Student: The target is a FAD binding domain-containing protein from Acinetobacter bohemicus, possibly just one domain: MKNNVLVVGAGPTGLVLALWLSKQGIPVRIIDKNTESSQSSRALSIHPRTLELYQQMDLAEEVIQTGYPNVQLNLWALGKKRGVLKLIEQGKTLTPYPFMLIYPQDQHERLLMRHLEKFGVHVERSSELLSFTHHAEHICAEIRTLQGVEHYSVRFLAACDGGKSPIRHLLRLKFSGG

The starting binder is an antibody Fv: VH: QVQLQQSGAELVKPGASVKLSCKASGYIFTNYTMYWVKQRPGQGLEWIGEIRTYDGDTNFNEKFKSKATLTVDKSSSTAYMQLSSLTSEDSAVYYCTRGATFDYWGQGTLVTVSA VL: DIQMTQSPASLSVSVGETVTITCRASENVFSYLAWYQQKQGKSPQLLVYAADKLADGVPSRFSGSGSGTQYSLKINSLQSEDFGSYYCQHSFGLTDTFGGGTKLEIK

Predicted structure:
């Protein structure tokens, strides 16, 4: 049996996991129950450790070039700038990426999806995990799609339905598998 | 069976606009980005741009940013490309192709710009 | 922008021979490289994606390889239906660039 993975949730955590697995040659399917992408204007703060993971995935240079390095932290009180904290000096000797990277969430999801699609994996929108059943060697997942209810056999299932620090969640994801 | 059926050949005058269509069938349209590719007679392939079919988000080759406009109609599973301010350099076959791996291609639409 | 240099531009070979077409990128494209076949008067068709993954329905005599800036398409035991043009394409980042193409003629 192949070590295929079903990723549930196509936020940044799910997208990074799906891409990482695809780059390792592991068959991946990724579903999301939402009918549309998030139109969130929210920005992600991408930690140096996440950029190190992106380096392993060959994404770091592109992500940095298309994001906004925040090498300083402006301190505000009463509507006035009160100080500057230089984050780069604190982390320079510990990582090649001693800065936080600001990245609009919708744009970051677009970048991740574009990369994932180049490995032949697409996000299946309007697709909801209804249930799953453990068997000796696999999981049988029940998925509602636009074409009806589908039964899908998978070795591992990853729940990636959001997290406030998506890359930290990736490092701690639990897989359900036989 | 995946199919991308493109609109028929166009003969147009310089300065005009043309709107090409690409009707998809045999798969869930909103699961795949649609790409457009240009091929001038006897020449190679040139990427024009892409449109994410489920929300209409676009990304263009800089060369075509002011030339091409991409849209989709999800209810008819149809992608469109409008080419504006046509010149003889725009005479080409234009393909739509599915997904970032370009795994299925339309049959192409010949656009001829002639005075 | 990443430049793609494809060679040779044309090649004349006999049925049964083995052919290798190469593609070089001006920068690392990290295996985001595909190969397409286009027969005269037809649309291109995907052969290989992600540098070495064979598309569905493509005969096993086709294979892709390479990494970094250097990639190859190999056709073992050439068949008469393999005549046509071949294109590489990088898709790393936000741009897609095709190579100049290789015209494969059957001797």
């Amino acid at each position: 049996m192949k070590n295929n993975v079903l990723v549930v949730g196509a936020g940044p955590t799910g997208l990074v996991l799906a891409l990482w697995l695809s780059k390792q040659g592991i068959p991946v399917r990724i579903i999301d129950k939402n009918t549309e992408s998030s139109q969130s204007s929210r920005a992600l703060s991408i930690h140096p450790r996440t950029l190190e993971l992106y380096q392993q995935m060959d994404l770091a240079e592109e992500v940095i070039q298309t994001g906004y390095p925040n090498v300083q932290l402006n301190l505000w009180a009463l509507g006035k700038k009160r100080g500057v904290l230089k984050l780069i000096e604190q982390g320079k000797t510990l990582t090649p990426y001693p800065f936080m990277l600001i990245y609009p969430q919708d744009q970051h999801e677009r970048l991740l999806m574009r990369h994932l699609e180049k490995f032949g994996v697409h996000v299946e929108r309007s697709s909801e995990l209804l249930s799953f059943t453990h068997h000796a060697e696999h999981i049988c997942a029940e998925i509602r799609t636009l074409q009806g209810v589908e039964h899908y056999s998978v070795r591992f299932l990853a729940a990636c339905d959001g997290g406030k620090s998506p890359i930290r969640h990736l490092l701690r994801l639990k897989f359900s598998g036989g | 069976q995946v199919q991308l059926q493109q609109s028929g050949a166009e003969l147009v005058k310089p300065g005009a606009s043309v709107k090409l269509s690409c009707k998809a069938s045999g798969y869930i349209f909103t699961n795949y980005t649609m790409y457009w590719v240009k091929q001038r007679p006897g020449q190679g392939l040139e990427w024009i741009g892409e449109i994410r079919t489920y929300d209409g988000d676009t990304n263009f080759n800089e060369k075509f940013k002011s030339k091409a406009t991409l849209t989709v109609d999800k209810s008819s599973s149809t992608a469109y490309m409008q080419l504006s301010s046509l010149t003889s350099e725009d005479s080409a076959v234009y393909y739509c192709t599915r997904g970032a791996t370009f795994d299925y291609w339309g049959q192409g639409t010949l656009v001829t710009v002639s005075a | 922008d990443i430049q793609m240099t494809q060679s040779p531009a044309s090649l004349s070979v006999s049925v049964g021979e083995t052919v290798t077409i190469t593609c070089r990128a001006s920068e690392n494209v990290f295996s985001y490289l595909a190969w397409y076949q286009q027969k005269q008067g037809k649309s291109p068709q995907l052969l290989v994606y992600a540098a070495d993954k064979l598309a569905d329905g493509v005969p096993s005599r086709f294979s892709g390889s390479g990494s970094g800036t250097q990639y190859s398409l190999k056709i073992n035991s050439l068949q008469s239906e393999d005549f046509g043009s071949y294109y590489c394409q990088h898709s790393f980042g936000l741009t897609d660039t095709f190579g100049g193409g290789t015209k494969l003629e059957i001797k």

How does it sit?

Tutor: Every structure and binding effect we discuss is computed, not observed. Numbering runs sequentially along each chain. The Fv straddles the target helix carrying Arg110, Arg114, Glu117 and Lys118. The heavy chain also reaches the loops around Ser37 and His122, while the light chain covers His115 and Phe119.

Student: Heavy Asn31 packs on target His122 and Glu124 and hydrogen-bonds to the Arg125 backbone. How should N31D rank against the start?

Tutor: Far below it, with no reliable pose predicted. A negative charge beside Glu124 may be unwelcome in this setting, though no contacts confirm that.

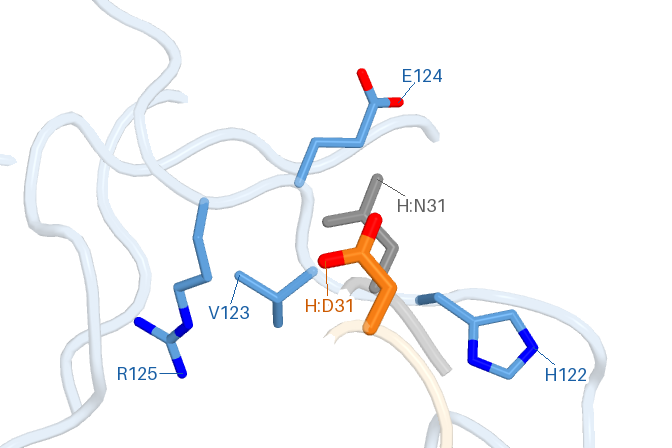
Heavy N31D near target His122, Glu124 and Arg125, with the old side chain gray, the new orange and the target blue. Each close-up shows one of several predicted models, with close polar atoms joined by dashes; the discussion ignores those that don't recur across predictions.

Student: Heavy Asp57 forms a salt bridge with target Arg110. Suppose we introduce D57S?

Tutor: Predicted binding improves, and this mutant becomes the parent. Ser57 hydrogen-bonds to Arg110, which also gains a salt bridge with heavy Glu50 and packing from heavy Asn59. Some hydrogen bonds elsewhere go, but the smaller side chain may let Arg110 settle among better partners.

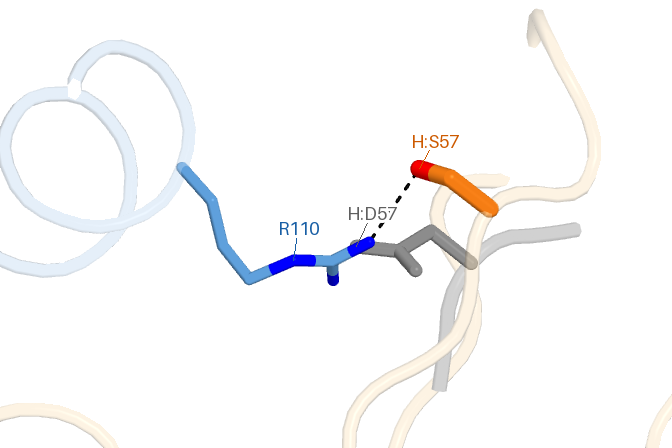
Heavy D57S beside target Arg110.

Student: Light Gly93 hydrogen-bonds through its backbone to target Glu62 and Arg114. Would you expect G93E to help?

Tutor: No, it should hinder engagement badly, and no convincing pose emerges. Glutamate may crowd this close backbone approach or repel Glu62.

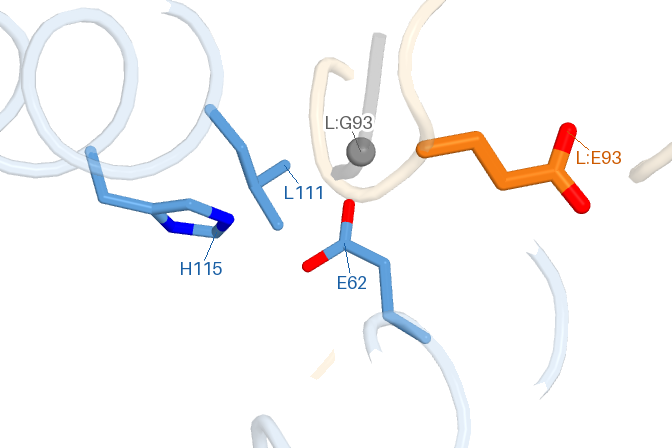
Light G93E overlaid on the parent's pose, near target Glu62, Leu111 and His115.

Student: Heavy Ser57 bonds to target Arg110, and heavy Gly99 grazes Glu117. Would S57D/G99W make the binder better?

Tutor: Probably not; it looks far worse and has no dependable pose. This is simply the starting design plus Trp99, so the bulky ring probably explains the lost pose.

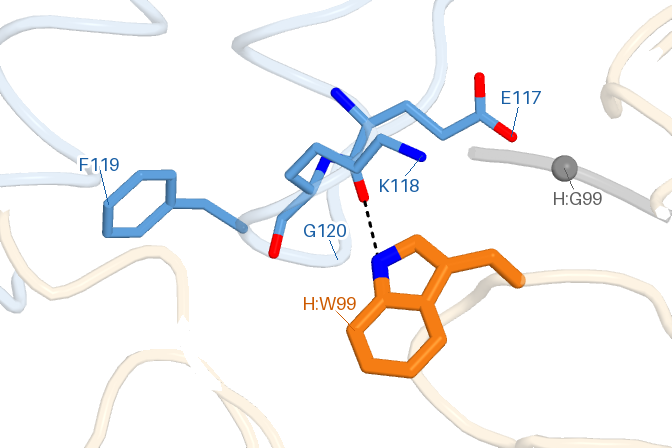
Heavy G99W near target Glu117, Lys118 and Phe119.

Student: Heavy Asn31 now packs just on target His122, and heavy Arg52 lies against Arg110. Does N31D/R52Y improve or worsen binding?

Tutor: The prediction is that it improves it, so both mutations enter the parent. Asp31 packs on His122 and Glu124 and bonds to the Arg125 backbone. Tyr52 packs on Arg110 and Met113 and hydrogen-bonds to Arg125. Removing a positive charge beside Arg110 plausibly helps, but neither mutation is tested alone on this parent. Given its earlier result, Asp31 seems to depend on context.

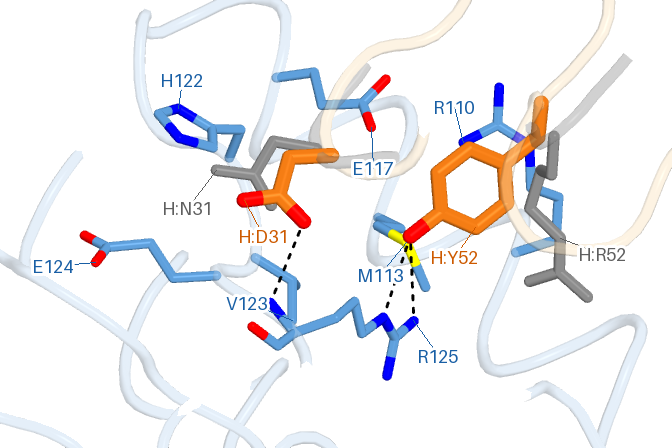
Heavy N31D/R52Y among target Arg110, Met113, His122, Glu124 and Arg125.

Student: With heavy Tyr52 touching target Arg110, Met113 and Arg125, does Y52W reduce affinity?

Tutor: Yes, predicted affinity falls sharply. Trp52 packs on Arg110, Met113 and Arg114 but loses the Arg125 hydrogen bond, and heavy Asp31 and Tyr54 lose their hold on Arg125 too. The larger ring, lacking tyrosine's hydroxyl, seems to unsettle that whole corner.

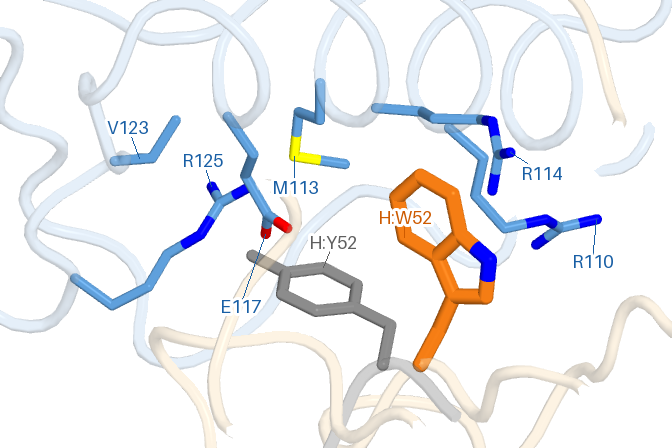
Heavy Y52W near target Arg110, Met113, Arg114 and Arg125.

Student: Heavy Thr33 hydrogen-bonds to target Arg110 and Glu117, while heavy Ser57 now only brushes Arg110. Where does T33V/S57T rank?

Tutor: Far below the parent, with no trustworthy pose predicted. Valine cannot make threonine's side-chain hydrogen bonds, a plausible cost, but the extra methyl at 57 could also matter.

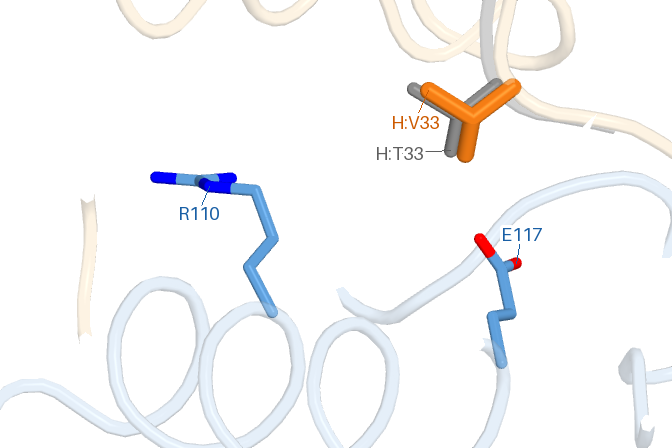
Heavy T33V near target Arg110 and Glu117.

Student: Heavy Tyr32 packs on and hydrogen-bonds to target His122, and the light Gly93 backbone bonds to Arg114. What happens with heavy Y32H/light G93T?

Tutor: Binding would probably weaken greatly, and the pose becomes uncertain. Histidine may not reach His122 as tyrosine does, or threonine may crowd the light loop. This mutant cannot separate the two.

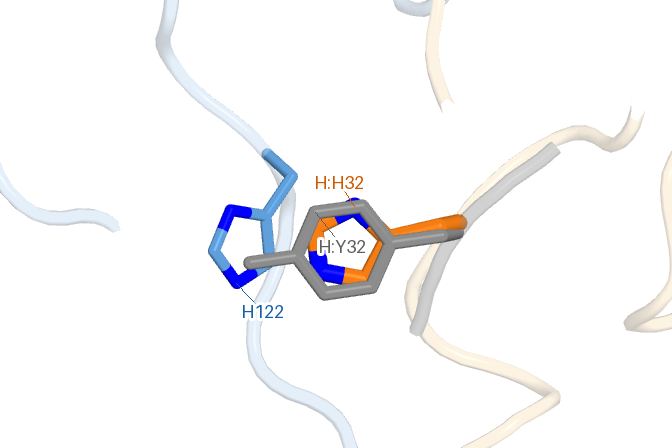
Heavy Y32H beside target His122.

Student: Heavy Asp55 hardly contacts target Ser37. Would D55H help engagement?

Tutor: No, it should hinder it severely, leaving no credible pose. So faint a contact doesn't explain that. Perhaps the negative charge matters near Arg110, or aspartate supports the loop's shape.

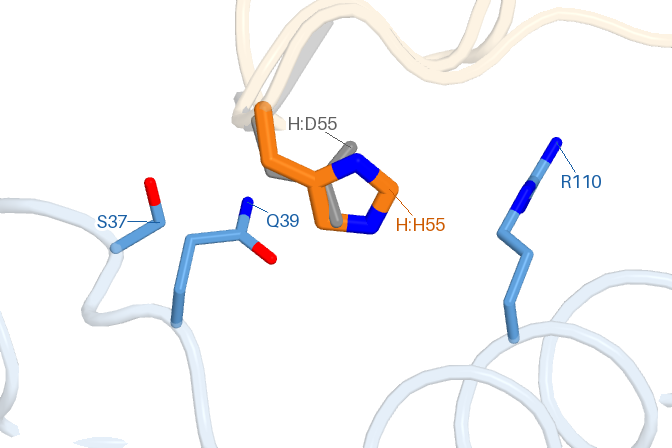
Heavy D55H overlaid on the parent's pose, near target Ser37, Gln39 and Arg110.

Student: Would heavy Y32S alone, replacing the tyrosine that packs on and bonds to target His122, make a better binder?

Tutor: Probably not; it looks much worse. Ser32 scarcely reaches His122. A hydroxyl evidently isn't enough without the ring that positions it and supplies packing.

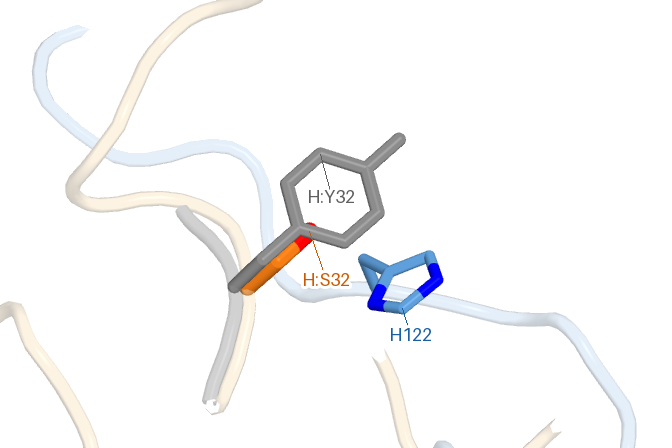
Heavy Y32S beside target His122.

Student: Heavy Tyr54 packs on target Glu36, Ser37 and Arg125 and bonds to the backbone of the first two. Light Ser91 packs on Lys118 and bonds to it through its own backbone. Does heavy Y54F/light S91G improve or worsen binding?

Tutor: It improves predicted binding, and both mutations are carried forward. Phe54 gives up the hydrogen bonds but extends its packing to Asn34 and Thr35. Gly91 only skims Arg114 and Lys118, yet heavy Ala100 gains a backbone bond to Lys118, light Gly93 gains one to His115, and light Leu94 packs on Leu111. The loops may be seating more snugly, though the credit can't be divided.

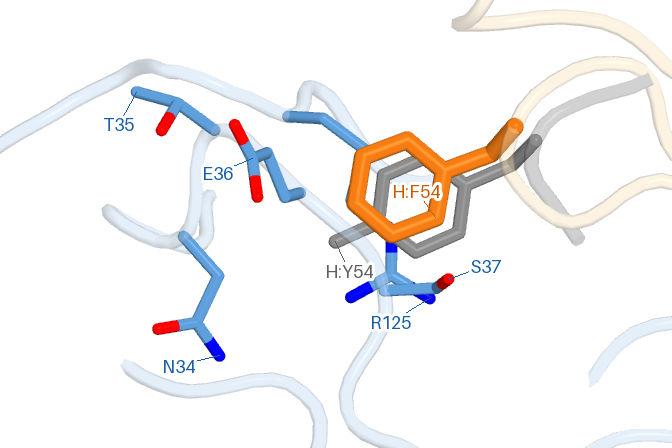
Heavy Y54F against target Asn34, Thr35, Glu36, Ser37 and Arg125.

Student: Heavy Gly99 has no lasting target contact, and light Phe92 packs on target Glu62 and His115. Does heavy G99F/light F92Y reduce affinity?

Tutor: Yes, computed affinity drops steeply. Phe99 packs on Lys118, and Tyr92 trades the old packing for a bond to the Asp58 backbone. Heavy Ser57 loses its bond to Arg110, and light Gly93 its bond to His115. Either mutation could be shifting the fit, although bulk at 99 also fares poorly as tryptophan.

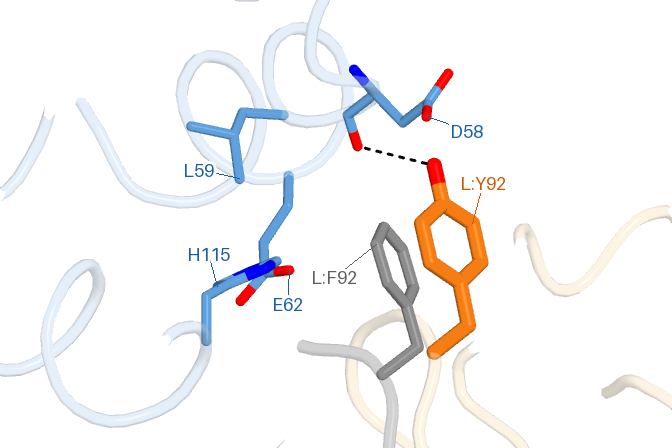
Light F92Y near target Asp58, Glu62 and His115.

Student: Heavy Tyr32 still holds target His122, and heavy Tyr35 just brushes Arg114. How should Y32G/Y35R rank?

Tutor: Far below the parent, without a reliable predicted pose. Losing the ring at 32 is already costly with serine, and Arg35 may add repulsion near Arg114 and Lys118.

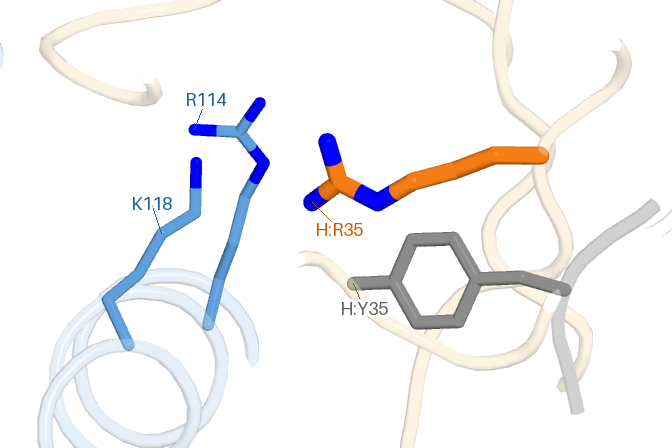
Heavy Y35R near target Arg114 and Lys118.

Student: Heavy Ala100 packs on target Glu117 and Lys118, with a backbone bond to the lysine, which heavy Phe102 grazes. Suppose we introduce A100H/F102E?

Tutor: Binding would probably weaken a great deal. His100 keeps only the Lys118 packing, Glu102 finds no stable partner, and heavy Thr101 slips off Lys118. Histidine may be too large, or losing phenylalanine may undermine the loop.

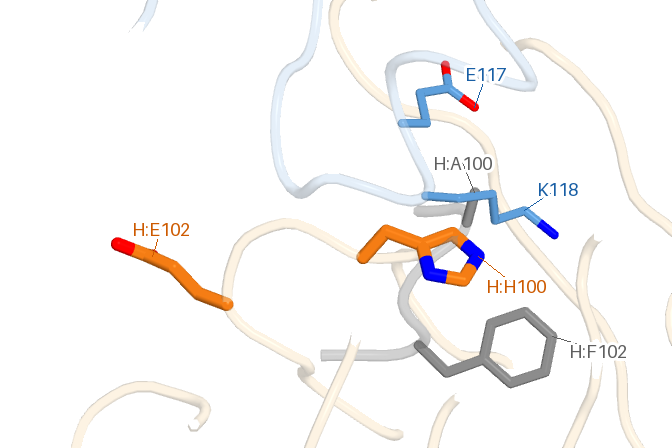
Heavy A100H/F102E near target Glu117 and Lys118, with the old binder overlaid on the new pose.

Student: Heavy Ser57 hydrogen-bonds to target Arg110, and light Tyr32 packs on His115, Lys118 and Phe119. Would you expect heavy S57E/light Y32F to help?

Tutor: No, it should hinder engagement greatly, and no firm pose appears. Glutamate returns an acid to 57, where serine outranks aspartate. Phenylalanine drops the hydroxyl of a tyrosine that bonds to Lys23 and His115 in the starting design. Either could be responsible.

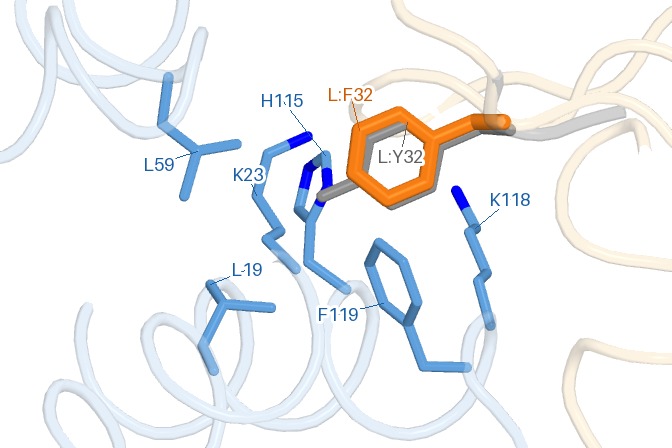
Light Y32F near target Lys23, His115, Lys118 and Phe119.

Student: Which design is best overall?

Tutor: The one with heavy N31D/R52Y/Y54F/D57S and light S91G. It has a confidently modelled interface and is predicted to bind far better than the start: VH: QVQLQQSGAELVKPGASVKLSCKASGYIFTDYTMYWVKQRPGQGLEWIGEIYTFDGSTNFNEKFKSKATLTVDKSSSTAYMQLSSLTSEDSAVYYCTRGATFDYWGQGTLVTVSA VL: DIQMTQSPASLSVSVGETVTITCRASENVFSYLAWYQQKQGKSPQLLVYAADKLADGVPSRFSGSGSGTQYSLKINSLQSEDFGSYYCQHGFGLTDTFGGGTKLEIK

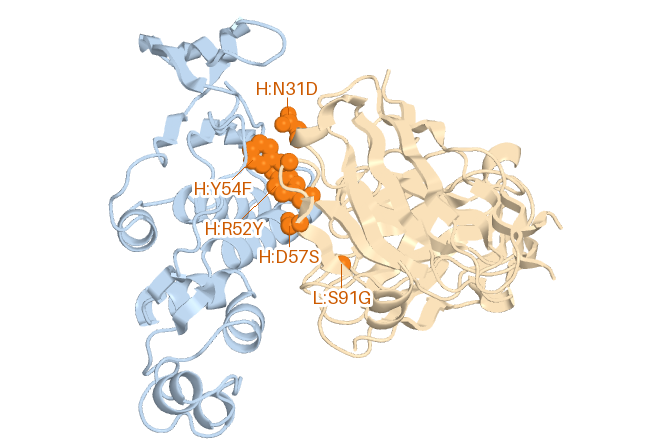
The final complex, with the target pale blue, the binder pale orange and the mutated side chains as orange spheres.

Student: So what does this target want from a binder?

Tutor: The predictions favor acids at heavy 50 and light 96, paired with target Arg114 and, for the latter, Lys118. They favor a hydroxyl at heavy 33 for Glu117, and a small neutral serine at heavy 57 for Arg110.

Aromatics carry much of the rest: heavy Tyr32 on His122, heavy Tyr52 between Arg110, Met113 and Arg125, heavy Phe54 along the Asn34 to Ser37 loop, and light Tyr32 and Phe92 around His115. Heavy Asp31 fits beside Arg125 in the company of Ser57 and Tyr52.

They also favor keeping heavy 99 and 100 and light 91 and 93 small, although much of that evidence comes from paired mutations. Avoid shrinking heavy Tyr32, putting tryptophan at heavy 52, histidine at heavy 55 or glutamate at light 93, and assuming that every basic residue on the target needs another acid opposite it.